Biochemist: This site on a PemK-like, MazF-like toxin from Bacteroidia mixes strands bearing tyrosines, a valine and a glutamate with loops offering both greasy side chains and polar groups. How does a nanobody cover the hydrophobic parts while satisfying the polar ones?

The target is: MYTPGNILYFTPFYFPDGGKVKNKYFIVLATSPENTLIATLPTSKDHIPAQIEKSHGCIDLPDINFNCYYFEAQKPITDEGRGFPLETYIYGPQVALFDKCKFKNLYSVQEIDYEIVGKLLEPEFVAIINCIKNSRTVKRKIRRALGATFKG

The starting nanobody is: QVQLQESGGGLVQAGGSLRLSCAASGHTSRIFVMGWFRQAPGKEREFVGAIAASGGSTSYADSVKDRFTISRDNAKNTVYLEMNNLKPEDTAVYYCAASEDLLGFAVKPSFYNYWGQGTQVTVSS

The predicted pose of the binder on its target:
Amino acid sequence: MYTPGNILYFTPFYFPDGGKVKNKYFIVLATSPENTLIATLPTSKDHIPAQIEKSHGCIDLPDINFNCYYFEAQKPITDEGRGFPLETYIYGPQVALFDKCKFKNLYSVQEIDYEIVGKLLEPEFVAIINCIKNSRTVKRKIRRALGATFKG
Amino acid sequence: QVQLQESGGGLVQAGGSLRLSCAASGHTSRIFVMGWFRQAPGKEREFVGAIAASGGSTSYADSVKDRFTISRDNAKNTVYLEMNNLKPEDTAVYYCAASEDLLGFAVKPSFYNYWGQGTQVTVSS
Repeated sequence: MYTPGNILYFTPFYFPDGGKVKNKYFIVLATSPENTLIATLPTSKDHIPAQIEKSHGCIDLPDINFNCYYFEAQKPITDEGRGFPLETYIYGPQVALFDKCKFKNLYSVQEIDYEIVGKLLEPEFVAIINCIKNSRTVKRKIRRALGATFKG
Repeated sequence: QVQLQESGGGLVQAGGSLRLSCAASGHTSRIFVMGWFRQAPGKEREFVGAIAASGGSTSYADSVKDRFTISRDNAKNTVYLEMNNLKPEDTAVYYCAASEDLLGFAVKPSFYNYWGQGTQVTVSS
């Protein structure tokens, strides 16, 4: 379930604050020894500054506190040769920590509580990790955890 | 099951405009992408455009780029296709489609799980 690079789909996802349940998908970035899951929630919403030409990959603009990993629509990014159907974005501030034990308790049965819908190709995953772990827009605790896990 | 209902088709003069609607009902919570396709007589179903169910990202076929706009009303579970500067070659039956798949190619009809019945658009010269 929590293998780095896995794309997980939850139907439904239970928000930690007890909000309205929704279907959500996550990209697993890492698990830490402290029973922590680091993941990101991709979005279809474009917040890239209008003057920036979008190119698949990392867009990091530290001077304006902006970080994004941009996926071109329909570009193959998984080991089964699939991609996101539409332009998709991972924003640095939206990388999150989850309690791995709570996740396992809520989402314990594959194909009922969650689905593994794909796994990123290694070059794509490495590019995402480097984009996120090197950005000041990402919470310091998360940057440190990713740096310790993925040295380089 | 998801049901899709198109509306807004009709006859329009070249250079004119038309807005199609697609209302989704049923178990729509798993819908990730909604798309528009069209089919002229004797031709295969052609991709027109698609939108994320959240209303963010869109994609368009080159032949309609800058003339057609897809939008979504989240409150009504409705997707719109605004067609401007219509040409006789835009004449076709227009189909709304929906997909539950998170990964795949939105240009391919096989990506979509649900289809509407279609609405005729006729552009006269």

Structural biologist: It begins with CDR3 lying across the strands and a neighboring loop, while CDR1 and CDR2 add polar contacts. Every structure and outcome here is computed, and none is measured. Numbering runs sequentially along each chain, with no antibody scheme. Each design mutates the parent, meaning the best nanobody so far.

Biochemist: What happens with S54→G in CDR2 and G104→Y in CDR3?

Structural biologist: The modelled interface deteriorates sharply, and no reliable pose emerges. In the parent, S54 hydrogen-bonds to target S44, and G104 pairs backbones with target G83. Losing the hydroxyl or crowding that close approach could each be responsible.

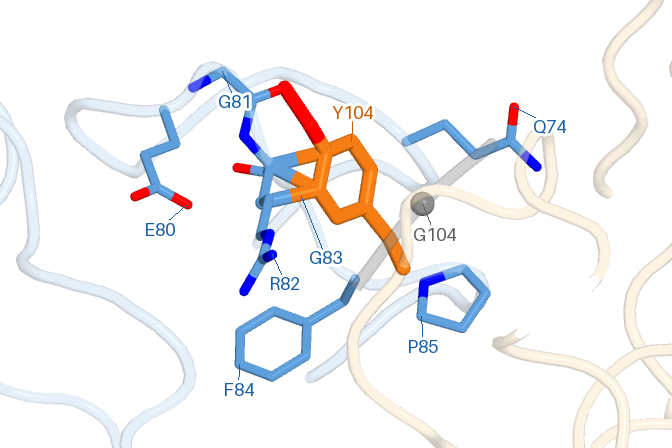
G104→Y near target R82, G83 and F84, with the old side chain gray, the new one orange and target residues blue. These views use one predicted model apiece and draw its polar contacts as dashes; the text goes by what most predictions agree on, which may be fewer bonds.

Biochemist: And F105→S in CDR3?

Structural biologist: The modelled interface deteriorates. Serine still touches target Q74, as the ring did, but hydrogen bonds to target N23 and S44 disappear elsewhere. The local contacts offer little explanation.

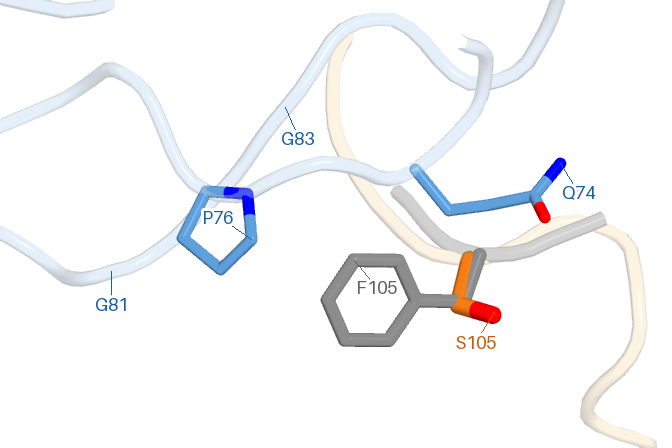
F105→S beside target Q74 and P76.

Biochemist: What about a charge there, F105→D?

Structural biologist: This mutation makes the modelled interface deteriorate too, so the starting nanobody remains the parent. Aspartate keeps the contact with target Q74, but binder V107 loses its own, and L103 leaves target I7. Perhaps the ring helps seat this version of CDR3.

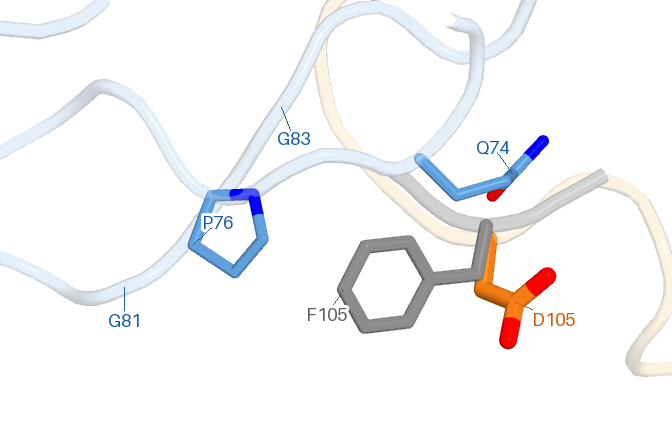
F105→D with target Q74, P76 and G83.

Biochemist: How does A52→S in CDR2 fare?

Structural biologist: The modelled interface improves, giving a new parent. Either residue only grazes target L86, so the effect is probably indirect. Binder L102 gains a backbone hydrogen bond to target Y25, and F105 reaches target A73 and K75, although bonds to target N23 and S44 are lost.

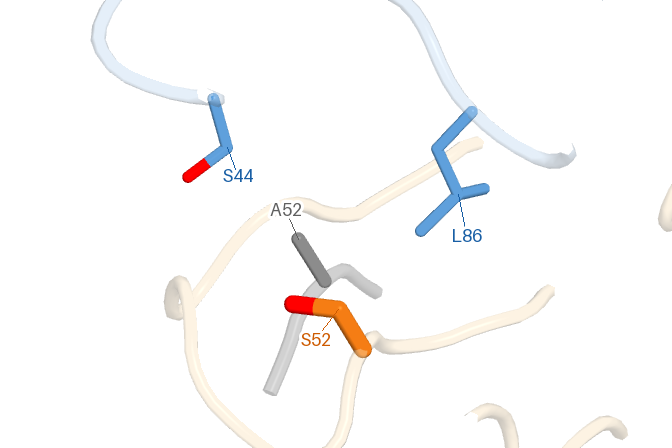
A52→S near target S44 and L86.

Biochemist: Suppose CDR3 takes F105→E and A106→M.

Structural biologist: Then the modelled interface deteriorates badly. F105 now spreads over target A73 to P76, R82 and G83, whereas glutamate merely brushes Q74. M106 touches more of the target than alanine did, but its backbone bond goes to Q74 instead of P85. Losing the ring's broad cover may matter, though neither mutation is isolated.

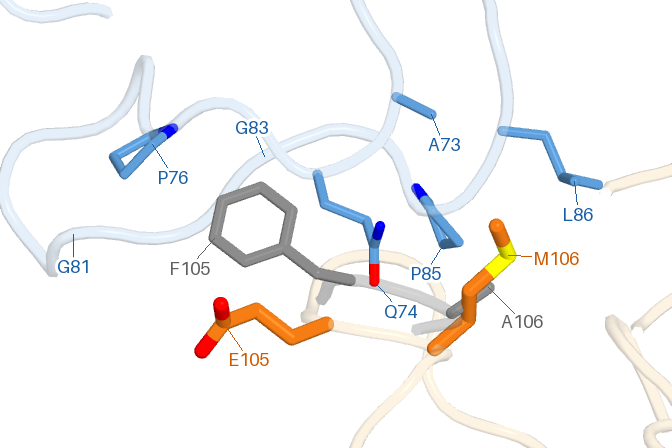
F105→E and A106→M among target Q74, P85 and L86.

Biochemist: And L102→H with F111→L, both in CDR3?

Structural biologist: A large deterioration of the modelled interface follows, with no dependable pose. The parent's L102 rests on target Y9 and V117, and its F111 on target P85. A polar ring or a smaller hydrophobe might fit those surfaces poorly.

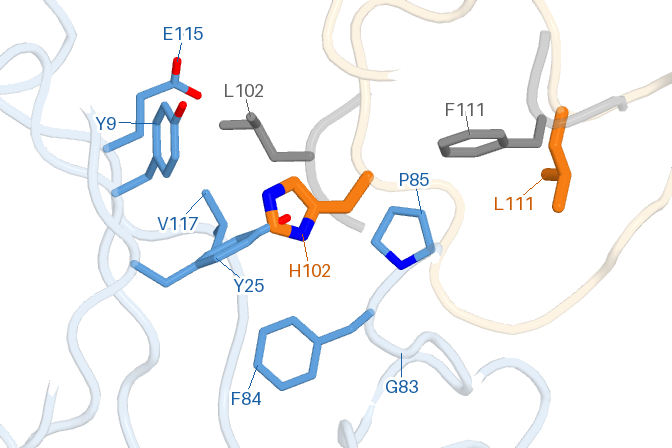
L102→H and F111→L overlaid on the parent's pose, near target Y9, V117 and P85.

Biochemist: What does G55→H in CDR2 do alongside F105→E?

Structural biologist: The modelled interface deteriorates steeply. Histidine just skims target K24, S44 and K45, where glycine had no stable contact. Glutamate retains only target Q74 from the ring's patch, and binder A106 loses its backbone bond to target P85. That loss accompanies both glutamate designs, suggesting a disturbed loop.

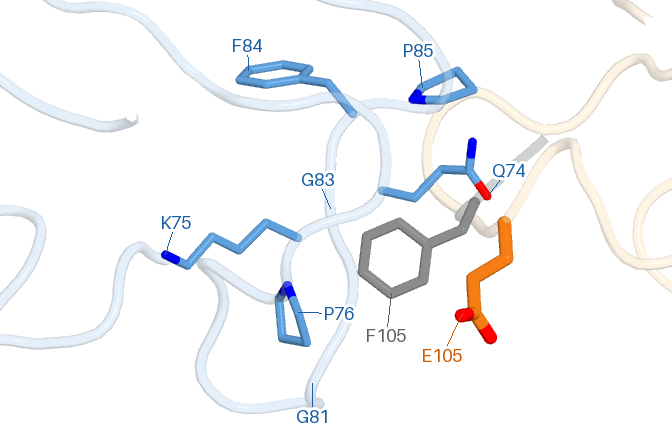
F105→E beside target Q74, K75 and P85.

Biochemist: How about F105→M with F111→L?

Structural biologist: Here the modelled interface deteriorates severely, leaving the pose uncertain. Both residues stay hydrophobic, but the flat rings against the target's Q74 region and P85 are gone. Both designs containing F111→L lack a reliable pose, which casts suspicion on it without proving it responsible.

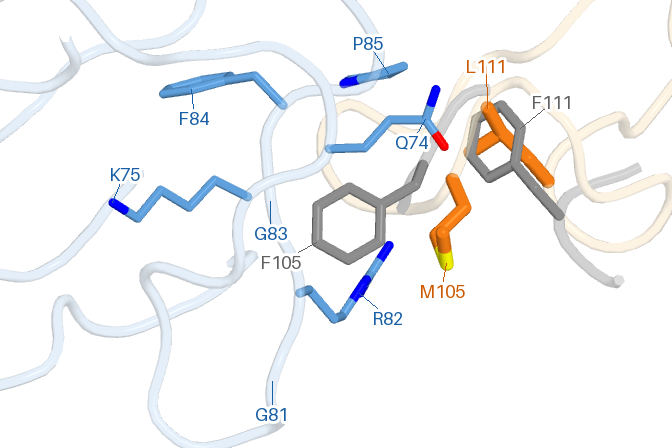
F105→M and F111→L near target Q74, G83 and P85.

Biochemist: What comes of F32→V in CDR1 and D101→S in CDR3?

Structural biologist: The modelled interface deteriorates, and the A52→S design stays the parent. F32 lies against target Y9, Y25 and P85, while valine hardly reaches the tyrosines and cannot hydrogen-bond through its side chain. S101 also gives up aspartate's faint contact with target P85.

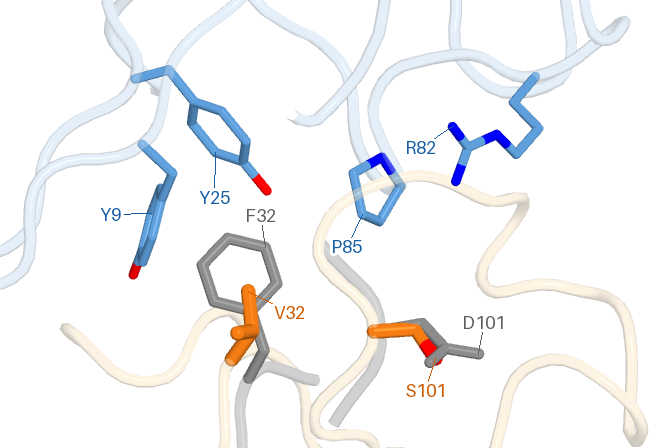
F32→V and D101→S with target Y9, Y25 and P85.

Biochemist: And F32→N together with L102→R?

Structural biologist: With this pair the modelled interface improves, and both carry forward. Asparagine trades ring packing for a hydrogen bond to target Y25. Arginine preserves leucine's contacts with target Y9, V117 and Y25, and adds a salt bridge to E115. Its long stem and charged tip plausibly suit a hydrophobic patch bordered by an acid, though the credit cannot be divided.

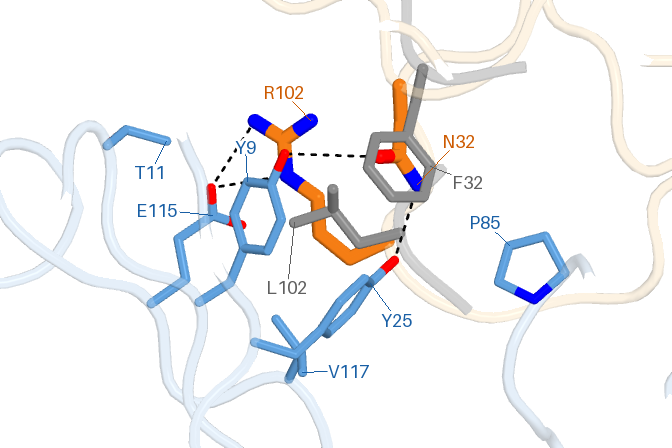
L102→R and F32→N among target Y9, Y25, E115 and V117.

Biochemist: What about S59→Q in CDR2 combined with F105→D?

Structural biologist: The modelled interface improves, making this the parent. Serine scarcely touched target L86, but the longer glutamine hydrogen-bonds to target Q74. Aspartate keeps only Q74 from the ring's contacts. Elsewhere, bonds to target N23 and S44 return, and binder R30 forms a salt bridge with target E115. Since F105→D alone hurt the starting nanobody, glutamine may be compensating, but the background differs too.

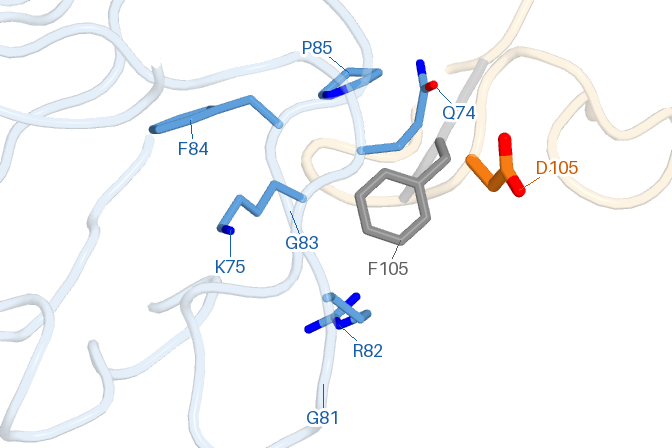
F105→D against target Q74, with K75 and G83 nearby.

Biochemist: What if Q59→S accompanies D105→P?

Structural biologist: The modelled interface deteriorates. Proline still contacts target Q74, but serine loses the hydrogen bond to it. That fits a useful role for glutamine, although proline's backbone constraint could also contribute.

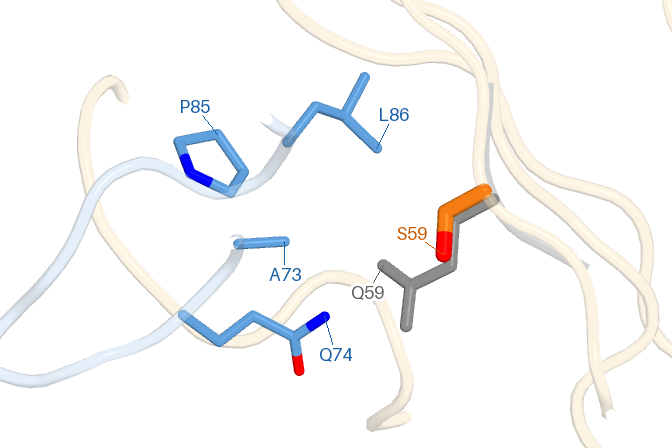
Q59→S near target Q74 and L86.

Biochemist: And S29→T in CDR1 with G56→Y in CDR2?

Structural biologist: The modelled interface is essentially unchanged, so neither is kept. Threonine preserves the backbone bond to target N23. Tyrosine lies against target S44 and K45, where glycine only brushed S44, but binder N32 loses a bond to target Y9. Gains and losses may cancel.

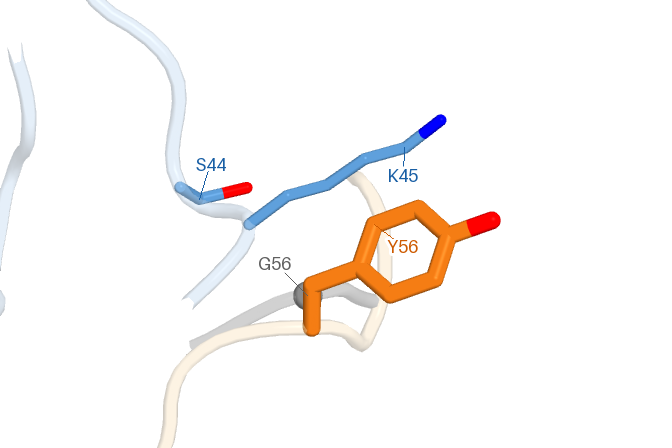
G56→Y beside target S44 and K45.

Biochemist: How does I51→W in CDR2 fare?

Structural biologist: It causes the modelled interface to deteriorate. Isoleucine grazed target L86, and tryptophan finds no lasting partner. Neighbors gain packing, but hydrogen bonds to target N23, S44 and E87 vanish, suggesting that the bulk displaces the loops.

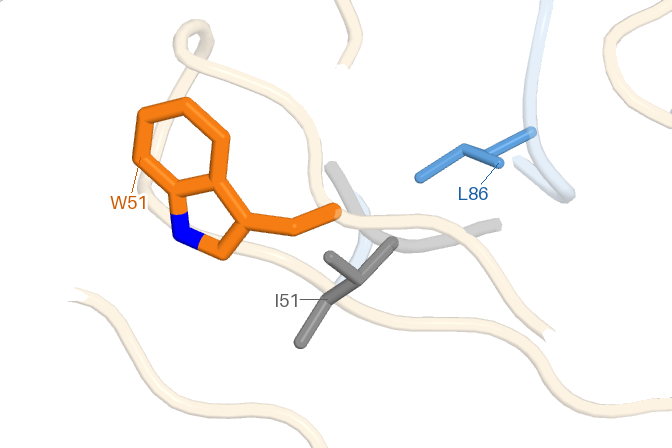
I51→W with target L86.

Biochemist: What about S29→F with R102→K?

Structural biologist: The modelled interface holds about level, and the parent stays. Phenylalanine keeps the backbone bond to target N23 and adds packing on T11 and P12. Lysine reproduces arginine's contacts, including the salt bridge to target E115, while binder R30 loses its bridge. Either cation seems workable.

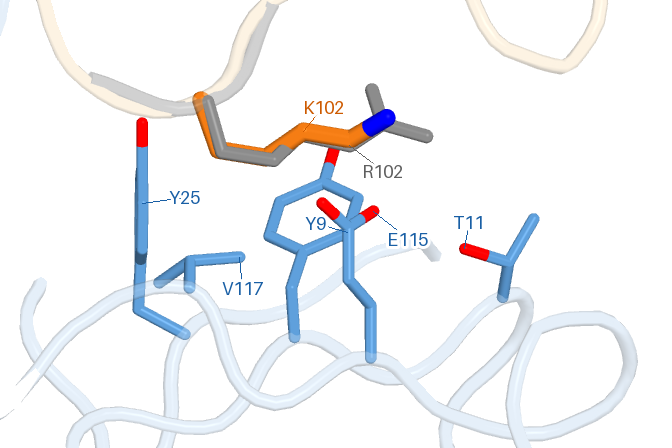
R102→K among target Y9, Y25, E115 and V117.

Biochemist: Which design is best overall?

Structural biologist: The one carrying F32→N, A52→S, S59→Q, L102→R and F105→D. Its modelled interface improves greatly over the start and is confidently predicted.

Its sequence is: QVQLQESGGGLVQAGGSLRLSCAASGHTSRINVMGWFRQAPGKEREFVGAISASGGSTQYADSVKDRFTISRDNAKNTVYLEMNNLKPEDTAVYYCAASEDRLGDAVKPSFYNYWGQGTQVTVSS

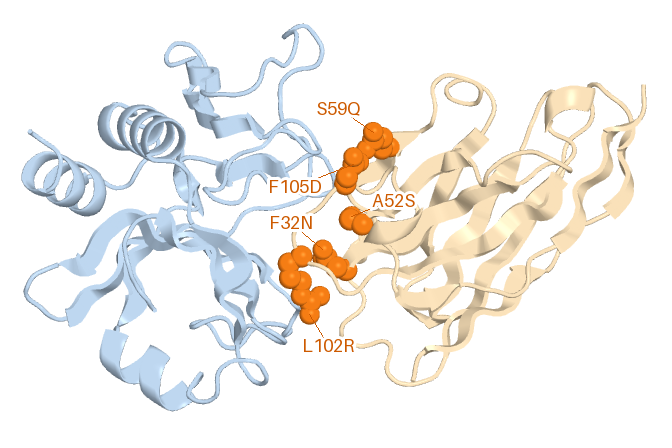
The final complex, with the target pale blue, the binder pale orange and side chains differing from the start as orange spheres.

Biochemist: So what does this target want from a binder?

Structural biologist: The predictions favor a long cation at binder position 102, covering target Y9 and V117 and reaching E115, which R30 also engages. They favor amides at 32, for target Y9 and Y25, and at 59, for target Q74, though these and the cation all arrive in paired mutations. Serine at 52 helps on its own.

The best model also retains L103 on target F84 and V117, G104 against the backbone of G83, and V33, A106 and F111 around P85. Binder S54 and S57 hold the target's S44 and E87. Position 105 depends on context: phenylalanine is preferred initially, and aspartate appears in an improvement only alongside Q59.

The predictions argue against tryptophan at 51 and, less certainly because of accompanying mutations, tyrosine at 104, glutamate at 105, histidine at 102, valine at 32 and leucine at 111. Added bulk at 29 or 56 brings no clear predicted gain.